Interviewer: A lone tryptophan sits in a helix of our target, a MerR-like HTH DNA binding protein, at the site facing an antibody Fv.

The target sequence is: MKQTTLPAEDDTFIRPAEAAKLVGVNVRTLARWEDSGRLTAHRTAGGKRRYRRGDIIALITAQPA

The starting Fv is: VH: QVQLVQSGAEVKKPGSSVKVSCKASGGSISDFYISWVRQAPGQGLEWMGWILPLIDLANYAQKFQGRVIITADESSNTAYMELNSLKSEDTAVYYCAKRPNYNDELFGDNSHGLLDIWGQGTMVTVSS VL: DIVLTQTPLSLPVSLGDQASISCRSSQSLLDSLGDTFFHWYLQKPGQSPKLLIYKVSNRFSGVPDRFSGSGSGTDFTLKISRVEAEDLGVYFCSQARSMVSLTFGAGTKLELK

The predicted pose of the binder on its target:
């Protein structure tokens, strides 16, 4: 049974460096994906980027169009 | 530099299972994806799936879904591929291979699908 | 599934010849951000495959400049300007337009006449 079946964990927010490590890309690629609409970034009160973990997992498991 | 060392050759009977190990050295397996690729004698390469050990997330090629289990053990720095219900057609050399680390600048911003370091291969022979 | 078709499957050469290997994809490998995850591997006799060219045209570390890759979309080519004995083996193209599917061409065996 995989942890991805636990909705609460998917609702956690992770920092850009952690998201980059999960996807296997540079953080610049995440920014390009945000700019193109493939990925939504959320902001802390201080303006720092955070990504929803479930959105990141969906990216690395997405089937081709 | 990362190296991947695989377990030794195996001879199996049809209907049994095999579990091949892939031990990393020179780096942590939590830093990269590991893929498994097989090659039947005289044939081409066939991707079986990958694992991201950091979060224990695996994906399998459609052909192997339901027969293959890919796992990793961070404490031993080792990935495993288990193939069940073996048939003679599963006779092949099984390779593990890694994707470049997420922070490896040599390959630009995105290296998905790239297998830069390969294990030496493990021959699995399935015969009655 | 994306199918990669390599031609020729066998390429007999003399040392010093130029060699050209083609790989054609059943779908465009150009993604929406302008990236193409198409790679070449060489498997010498008795060895594991080794990365040769990544992202169409970039030589991996230690690969001689007599190797060049080119192409876009669905059509890709690997060229060897002057074949040497160490170049003999089987060449595989690969694609990874998505993270959940990798496929390989059937291979091209570069061998002496």

How does the antibody meet this site?

Designer: All structures and binding effects here are computed predictions, not measurements. With each chain numbered sequentially, light-chain Leu33 rests against that tryptophan, target Trp33. Heavy-chain Asp31, heavy-chain Asp109 and light-chain Asp35 form salt bridges with target Lys21, Arg28 and Arg32, respectively, while nonpolar side chains cover target Leu22 and Ile60. This design is the current lead.

Interviewer: What happens with heavy-chain Asn110Lys and light-chain Ser32Thr?

Designer: That candidate ranks worse. In the current lead, heavy-chain Asn110 in CDR-H3 lies against target Val25, while light-chain Ser32 in CDR-L1 has no stable contact. Lysine may be unwelcome near the target's arginines, but the candidate has no reliable pose to check.

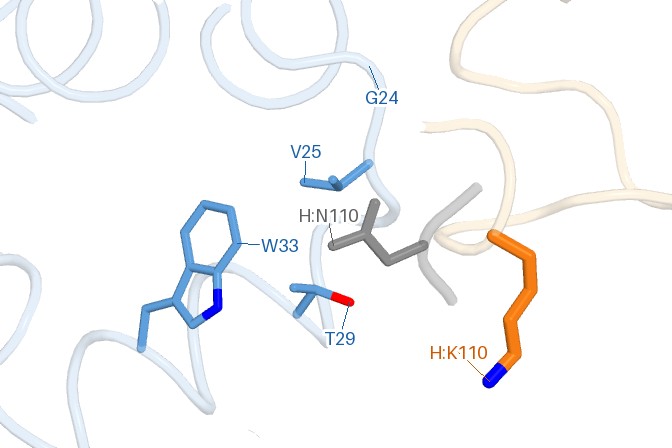
Heavy-chain Asn110Lys, with the old side chain gray, the new one orange, and target residues including Val25, Thr29 and Trp33 blue. In every panel, a dashed line is a polar contact in that particular model; only those that persist from model to model count as bonds in the text.

Interviewer: How about heavy-chain Tyr102Asn, Asp109Ser and Asn110Arg?

Designer: These CDR-H3 substitutions are predicted to impair binding. They remove the ring covering target Ala20, Lys21 and Gly24 and the carboxylate paired with target Arg28, and add a positive charge. The new placement is uncertain, though a poorer charge match is plausible.

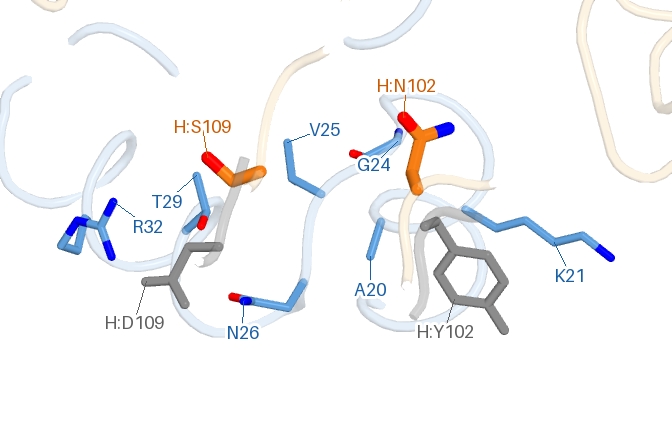
Heavy-chain Tyr102Asn and Asp109Ser near target Lys21, Asn26 and Thr29.

Interviewer: And heavy-chain Asp56Asn and Asn59Trp with light-chain Ser98Tyr?

Designer: This candidate ranks better and becomes the current lead. In CDR-H2, heavy-chain Asn59 only grazes the target, whereas tryptophan lies against target Thr61 and Gln63. In CDR-L3, light-chain Tyr98 keeps serine's contact with target Pro64 and adds Gln63. Heavy-chain Asn56 has no stable contact, and heavy-chain Trp50 takes over from Leu57 against target Ile60. The larger rings probably cover the target's C-terminal end better, though their contributions cannot be separated.

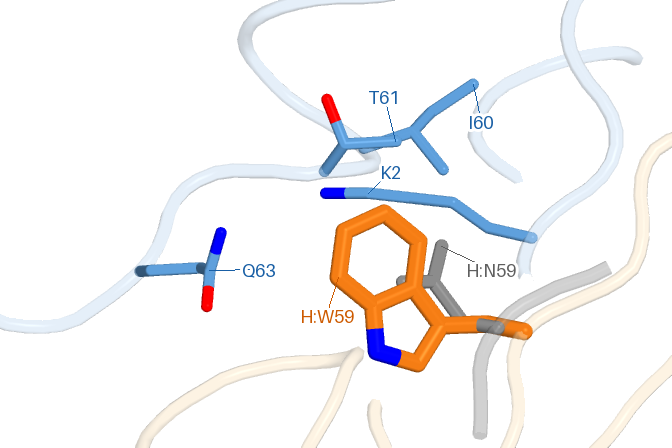
Heavy-chain Asn59Trp near target Ile60, Thr61 and Gln63.

Interviewer: What do heavy-chain Leu54Gln and Leu57Met do?

Designer: They are predicted to impair binding severely. In CDR-H2, heavy-chain Leu54 nestles against target Lys21 and Leu22, while heavy-chain Leu57 now only skims the surface. Polar glutamine may suit that greasy patch poorly, but no dependable pose emerges.

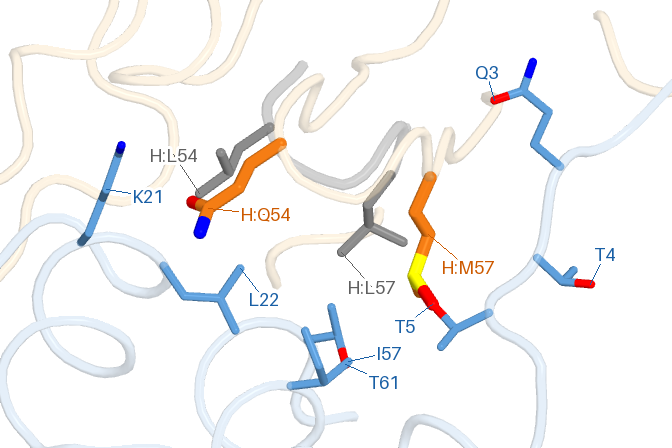
Heavy-chain Leu54Gln and Leu57Met near target Lys21, Leu22 and Thr61.

Interviewer: How do heavy-chain Trp59Tyr and Asp109Lys fare?

Designer: The candidate is predicted to bind more weakly. Tyrosine still touches target Thr61 and hydrogen-bonds to Gln63. Lysine, however, loses the aspartate's salt bridges, now to target Arg28 and Arg32, and its backbone hydrogen bonds to target Asn26 and Thr29. Reversing the charge beside those arginines seems the likelier cause.

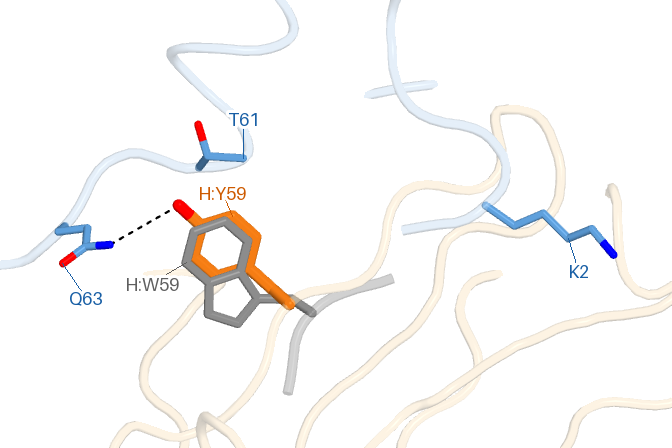
Heavy-chain Trp59Tyr near target Thr61 and Gln63.

Interviewer: What about heavy-chain Ser30Tyr and Asp109Met?

Designer: The pair ranks worse. Heavy-chain Ser30 in CDR-H1 only brushes target Lys21, so it has little contact to lose. Methionine cannot replace the aspartate's salt bridges, which suggests that even a neutral residue is costly there, although the pose is unresolved.

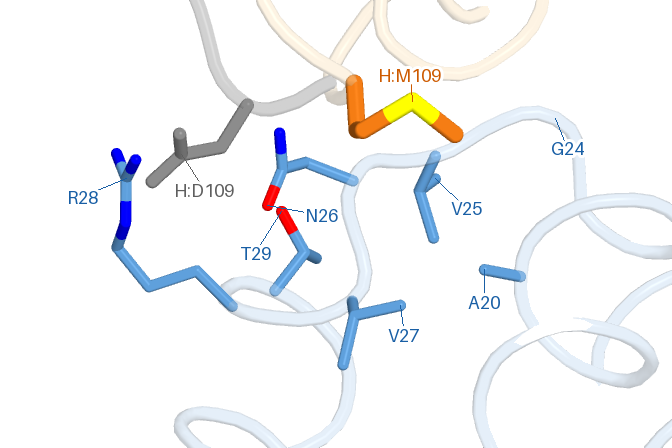
Heavy-chain Asp109Met, laid onto the earlier design's pose, near target Asn26, Arg28 and Thr29.

Interviewer: And heavy-chain Trp59Asn, Arg99Gln and Tyr102Gly?

Designer: Together they are predicted to impair binding. The rings against target Thr61 and Lys21 disappear, as does the CDR-H3 arginine that hydrogen-bonds to the backbone of target Val23 and Gly24. Smaller residues presumably leave gaps, but their contacts cannot be modelled with confidence.

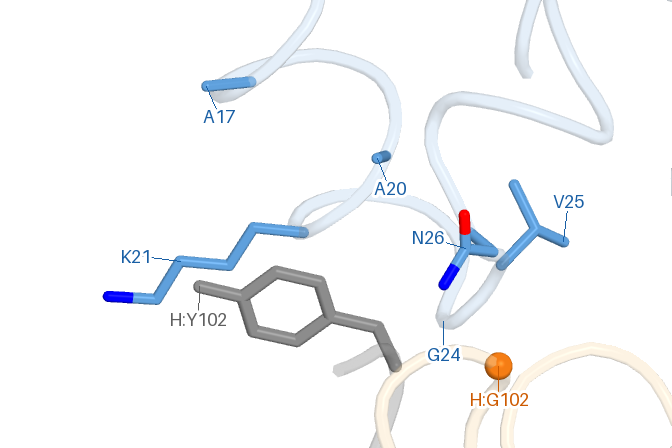
Heavy-chain Tyr102Gly near target Ala20, Lys21 and Gly24.

Interviewer: Where do heavy-chain Asp31Phe and Asn110Leu land?

Designer: That candidate ranks far worse. Phenylalanine in CDR-H1 cannot keep the salt bridge to target Lys21, and leucine replaces the small amide beside target Val25. Losing the charge pair is a reasonable suspect, with no trustworthy pose to confirm it.

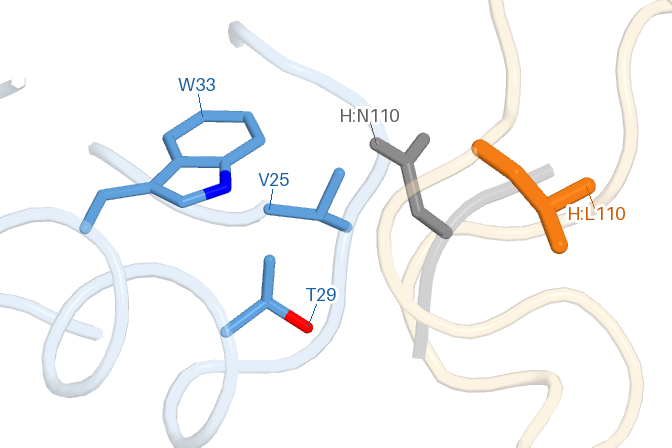
Heavy-chain Asn110Leu near target Val25, Thr29 and Trp33.

Interviewer: What if heavy-chain Asn110Lys comes with light-chain Leu33Gly?

Designer: The combination is predicted to bind more weakly. Lysine loses the contact with target Val25, and glycine in CDR-L1 has no side chain to lay against target Trp33. Heavy-chain Asp109 also loses its bonds to target Arg28 and Thr29, so the disturbance seems to spread.

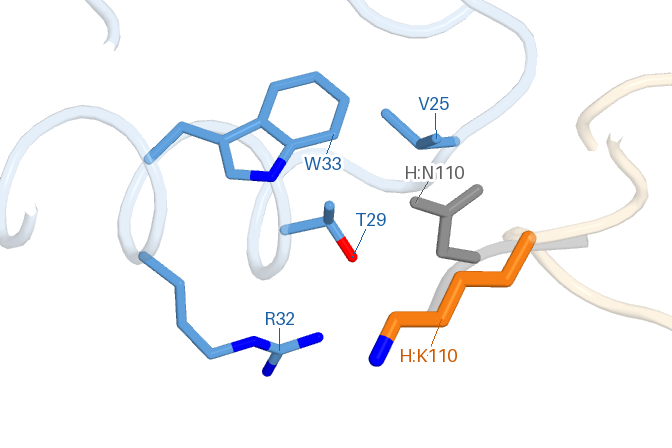
Heavy-chain Asn110Lys near target Val25, Arg32 and Trp33.

Interviewer: How about heavy-chain Ala58Thr and light-chain Arg97Leu?

Designer: They are predicted to improve binding, and both join the current lead. Their own contacts hardly explain it: threonine in CDR-H2, like alanine, only grazes the target's N-terminus, and light-chain position 97 in CDR-L3 has no stable contact either way. Elsewhere, heavy-chain Glu105 gains a hydrogen bond to target Asn26, and light-chain Leu33 gains packing and a backbone hydrogen bond with target Arg32. Shedding a positive charge may also help.

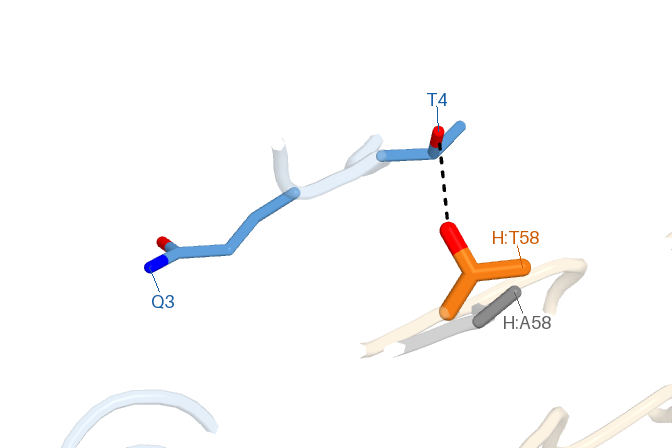
Heavy-chain Ala58Thr near target Gln3 and Thr4.

Interviewer: What follows from heavy-chain Tyr33Asp and Thr58Met?

Designer: This candidate is predicted to bind far more weakly. Aspartate in CDR-H1 loses tyrosine's hydrogen bond to the backbone of target Leu22, and heavy-chain Arg99 loses its bond to target Gly24. Methionine skims the same residues as threonine. That points toward the tyrosine, whose reach and hydrogen-bond donor aspartate lacks.

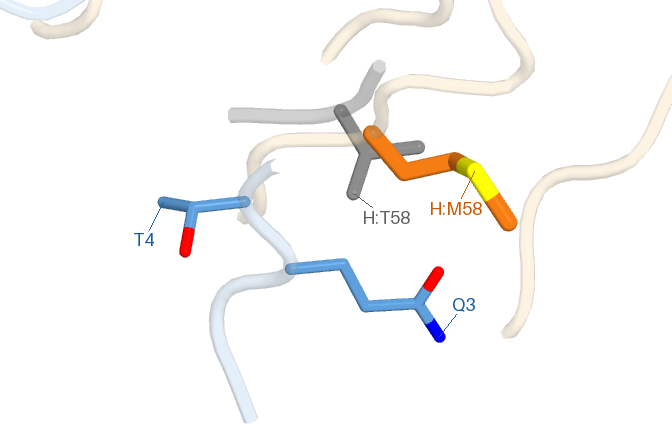
Heavy-chain Thr58Met near target Gln3 and Thr4.

Interviewer: And heavy-chain Glu105Ala with Asp109Pro?

Designer: It ranks worse. Alanine in CDR-H3 drops the hydrogen bond to target Asn26. Proline still touches that residue and keeps the backbone bond to target Thr29, but it has neither an amide hydrogen for the target's Asn26 backbone nor a charge for its arginines. Packing alone appears insufficient here.

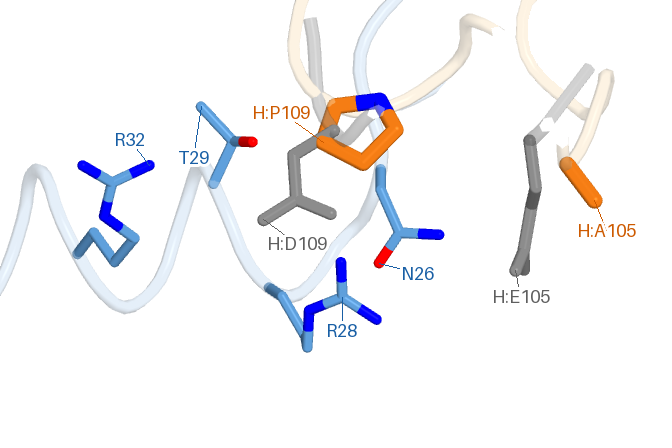
Heavy-chain Glu105Ala and Asp109Pro near target Asn26, Arg28 and Arg32.

Interviewer: What do heavy-chain Tyr33Phe, Trp59Asn and Tyr102Gly give?

Designer: They give a candidate that ranks far worse. Phenylalanine lacks the hydroxyl that bonds to target Leu22, and the other substitutions strip away aromatic packing. Those two also appear in an earlier weaker candidate, and the pose is uncertain, so the hydroxyl's share is unknown.

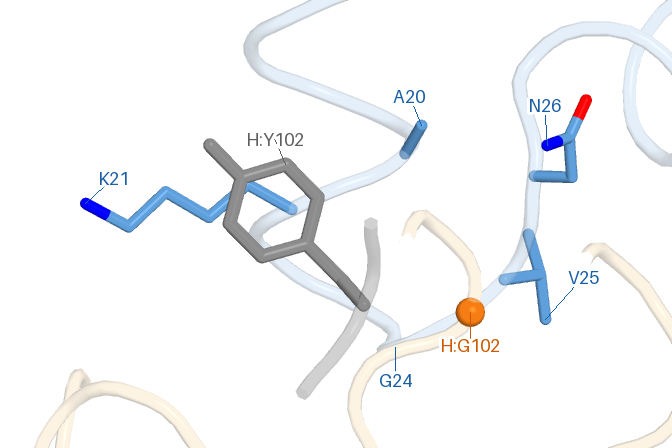
Heavy-chain Tyr102Gly near target Ala20, Lys21 and Gly24.

Interviewer: How do heavy-chain Thr58Tyr and light-chain Met99Ile compare?

Designer: They are predicted to impair binding greatly. Tyrosine makes fuller contact with target Gln3, but isoleucine in CDR-L3 scarcely reaches target Ile60, where methionine sits snugly. Despite some new contacts elsewhere, heavy-chain Glu105 and Asp109 lose hydrogen bonds to target Asn26. Methionine's longer, flexible side chain may fit better, or the bulky tyrosine may shift the interface.

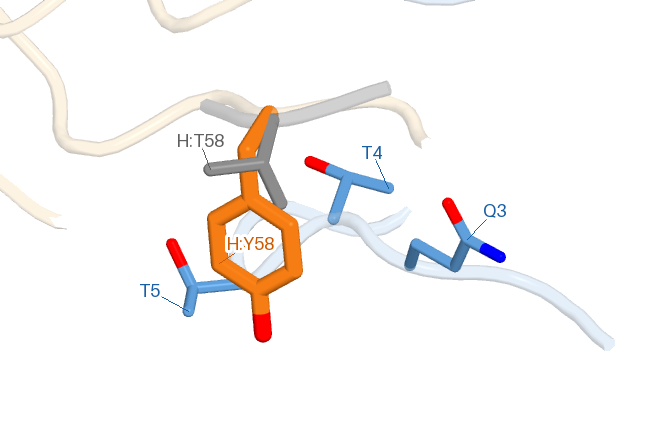
Heavy-chain Thr58Tyr near target Gln3, Thr4 and Thr5.

Interviewer: What about heavy-chain Arg99Tyr and Glu105Tyr?

Designer: The result ranks worse. Heavy-chain Tyr99 keeps none of arginine's hydrogen bonds to the backbone of target Val23 and Gly24, and heavy-chain Tyr105 leans on target Asn26 instead of bonding to it. Arginine's flexible reach probably serves those backbone carbonyls better than a ring does.

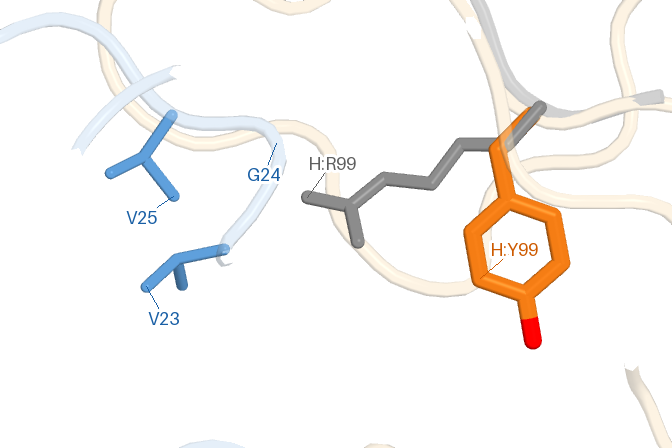
Heavy-chain Arg99Tyr near target Val23, Gly24 and Val25.

Interviewer: And light-chain Ser32Asp with Phe38Leu?

Designer: This candidate is predicted to bind more tightly and becomes the current lead. Serine merely brushes target Arg38, whereas aspartate forms a salt bridge with it and hydrogen-bonds to target Ser36. Light-chain position 38, also in CDR-L1, has no stable contact before or after. Heavy-chain Asn110 gains a backbone hydrogen bond to target Thr29, while some bonds to target Asn26 disappear. The new charge pair is the likely benefit, though it is not tested alone.

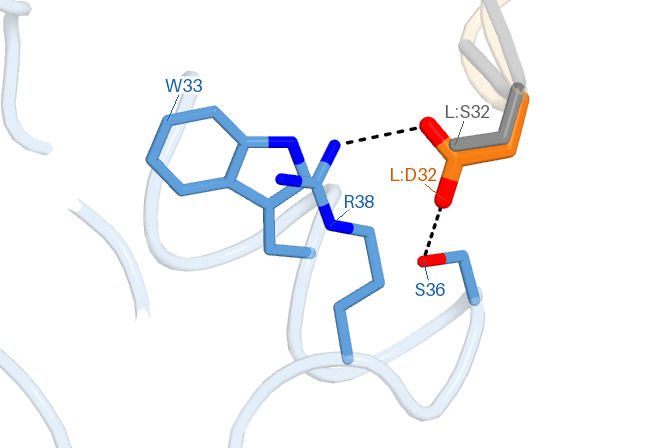
Light-chain Ser32Asp near target Trp33, Ser36 and Arg38.

Interviewer: Which design is best overall?

Designer: That one, which ranks far better than the start, with moderate confidence in its predicted interface. It carries heavy-chain Asp56Asn, Ala58Thr and Asn59Trp, plus light-chain Ser32Asp, Phe38Leu, Arg97Leu and Ser98Tyr.

Its sequence is: VH: QVQLVQSGAEVKKPGSSVKVSCKASGGSISDFYISWVRQAPGQGLEWMGWILPLINLTWYAQKFQGRVIITADESSNTAYMELNSLKSEDTAVYYCAKRPNYNDELFGDNSHGLLDIWGQGTMVTVSS VL: DIVLTQTPLSLPVSLGDQASISCRSSQSLLDDLGDTFLHWYLQKPGQSPKLLIYKVSNRFSGVPDRFSGSGSGTDFTLKISRVEAEDLGVYFCSQALYMVSLTFGAGTKLELK

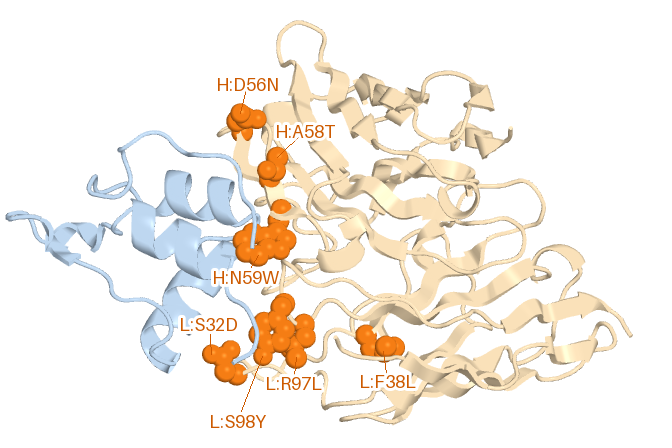
The final complex, with the target pale blue, the binder pale orange and side chains that differ from the start as orange spheres.

Interviewer: So what does this target want from a binder?

Designer: The substitutions come in groups, so preferences at single positions are inferences. The predictions favor carboxylates facing the basic residues: heavy-chain Asp31 for target Lys21, heavy-chain Asp109 for target Arg28 and Arg32, light-chain Asp35 for target Arg32, and light-chain Asp32 for target Arg38. They also favor hydrogen-bond donors, heavy-chain Tyr33 and Arg99, at the backbone of target Leu22 and Val23.

For packing, they favor rings, with heavy-chain Tyr102 around target Gly24, and heavy-chain Trp59 and light-chain Tyr98 around target Gln63. Nonpolar side chains complete the fit: heavy-chain Leu54 by target Lys21, light-chain Leu33 on target Trp33, and light-chain Met99 on target Ile60. The predictions argue against positive charge at heavy-chain positions 109 and 110, removing the paired aspartates, and trading these packing residues for small or polar ones.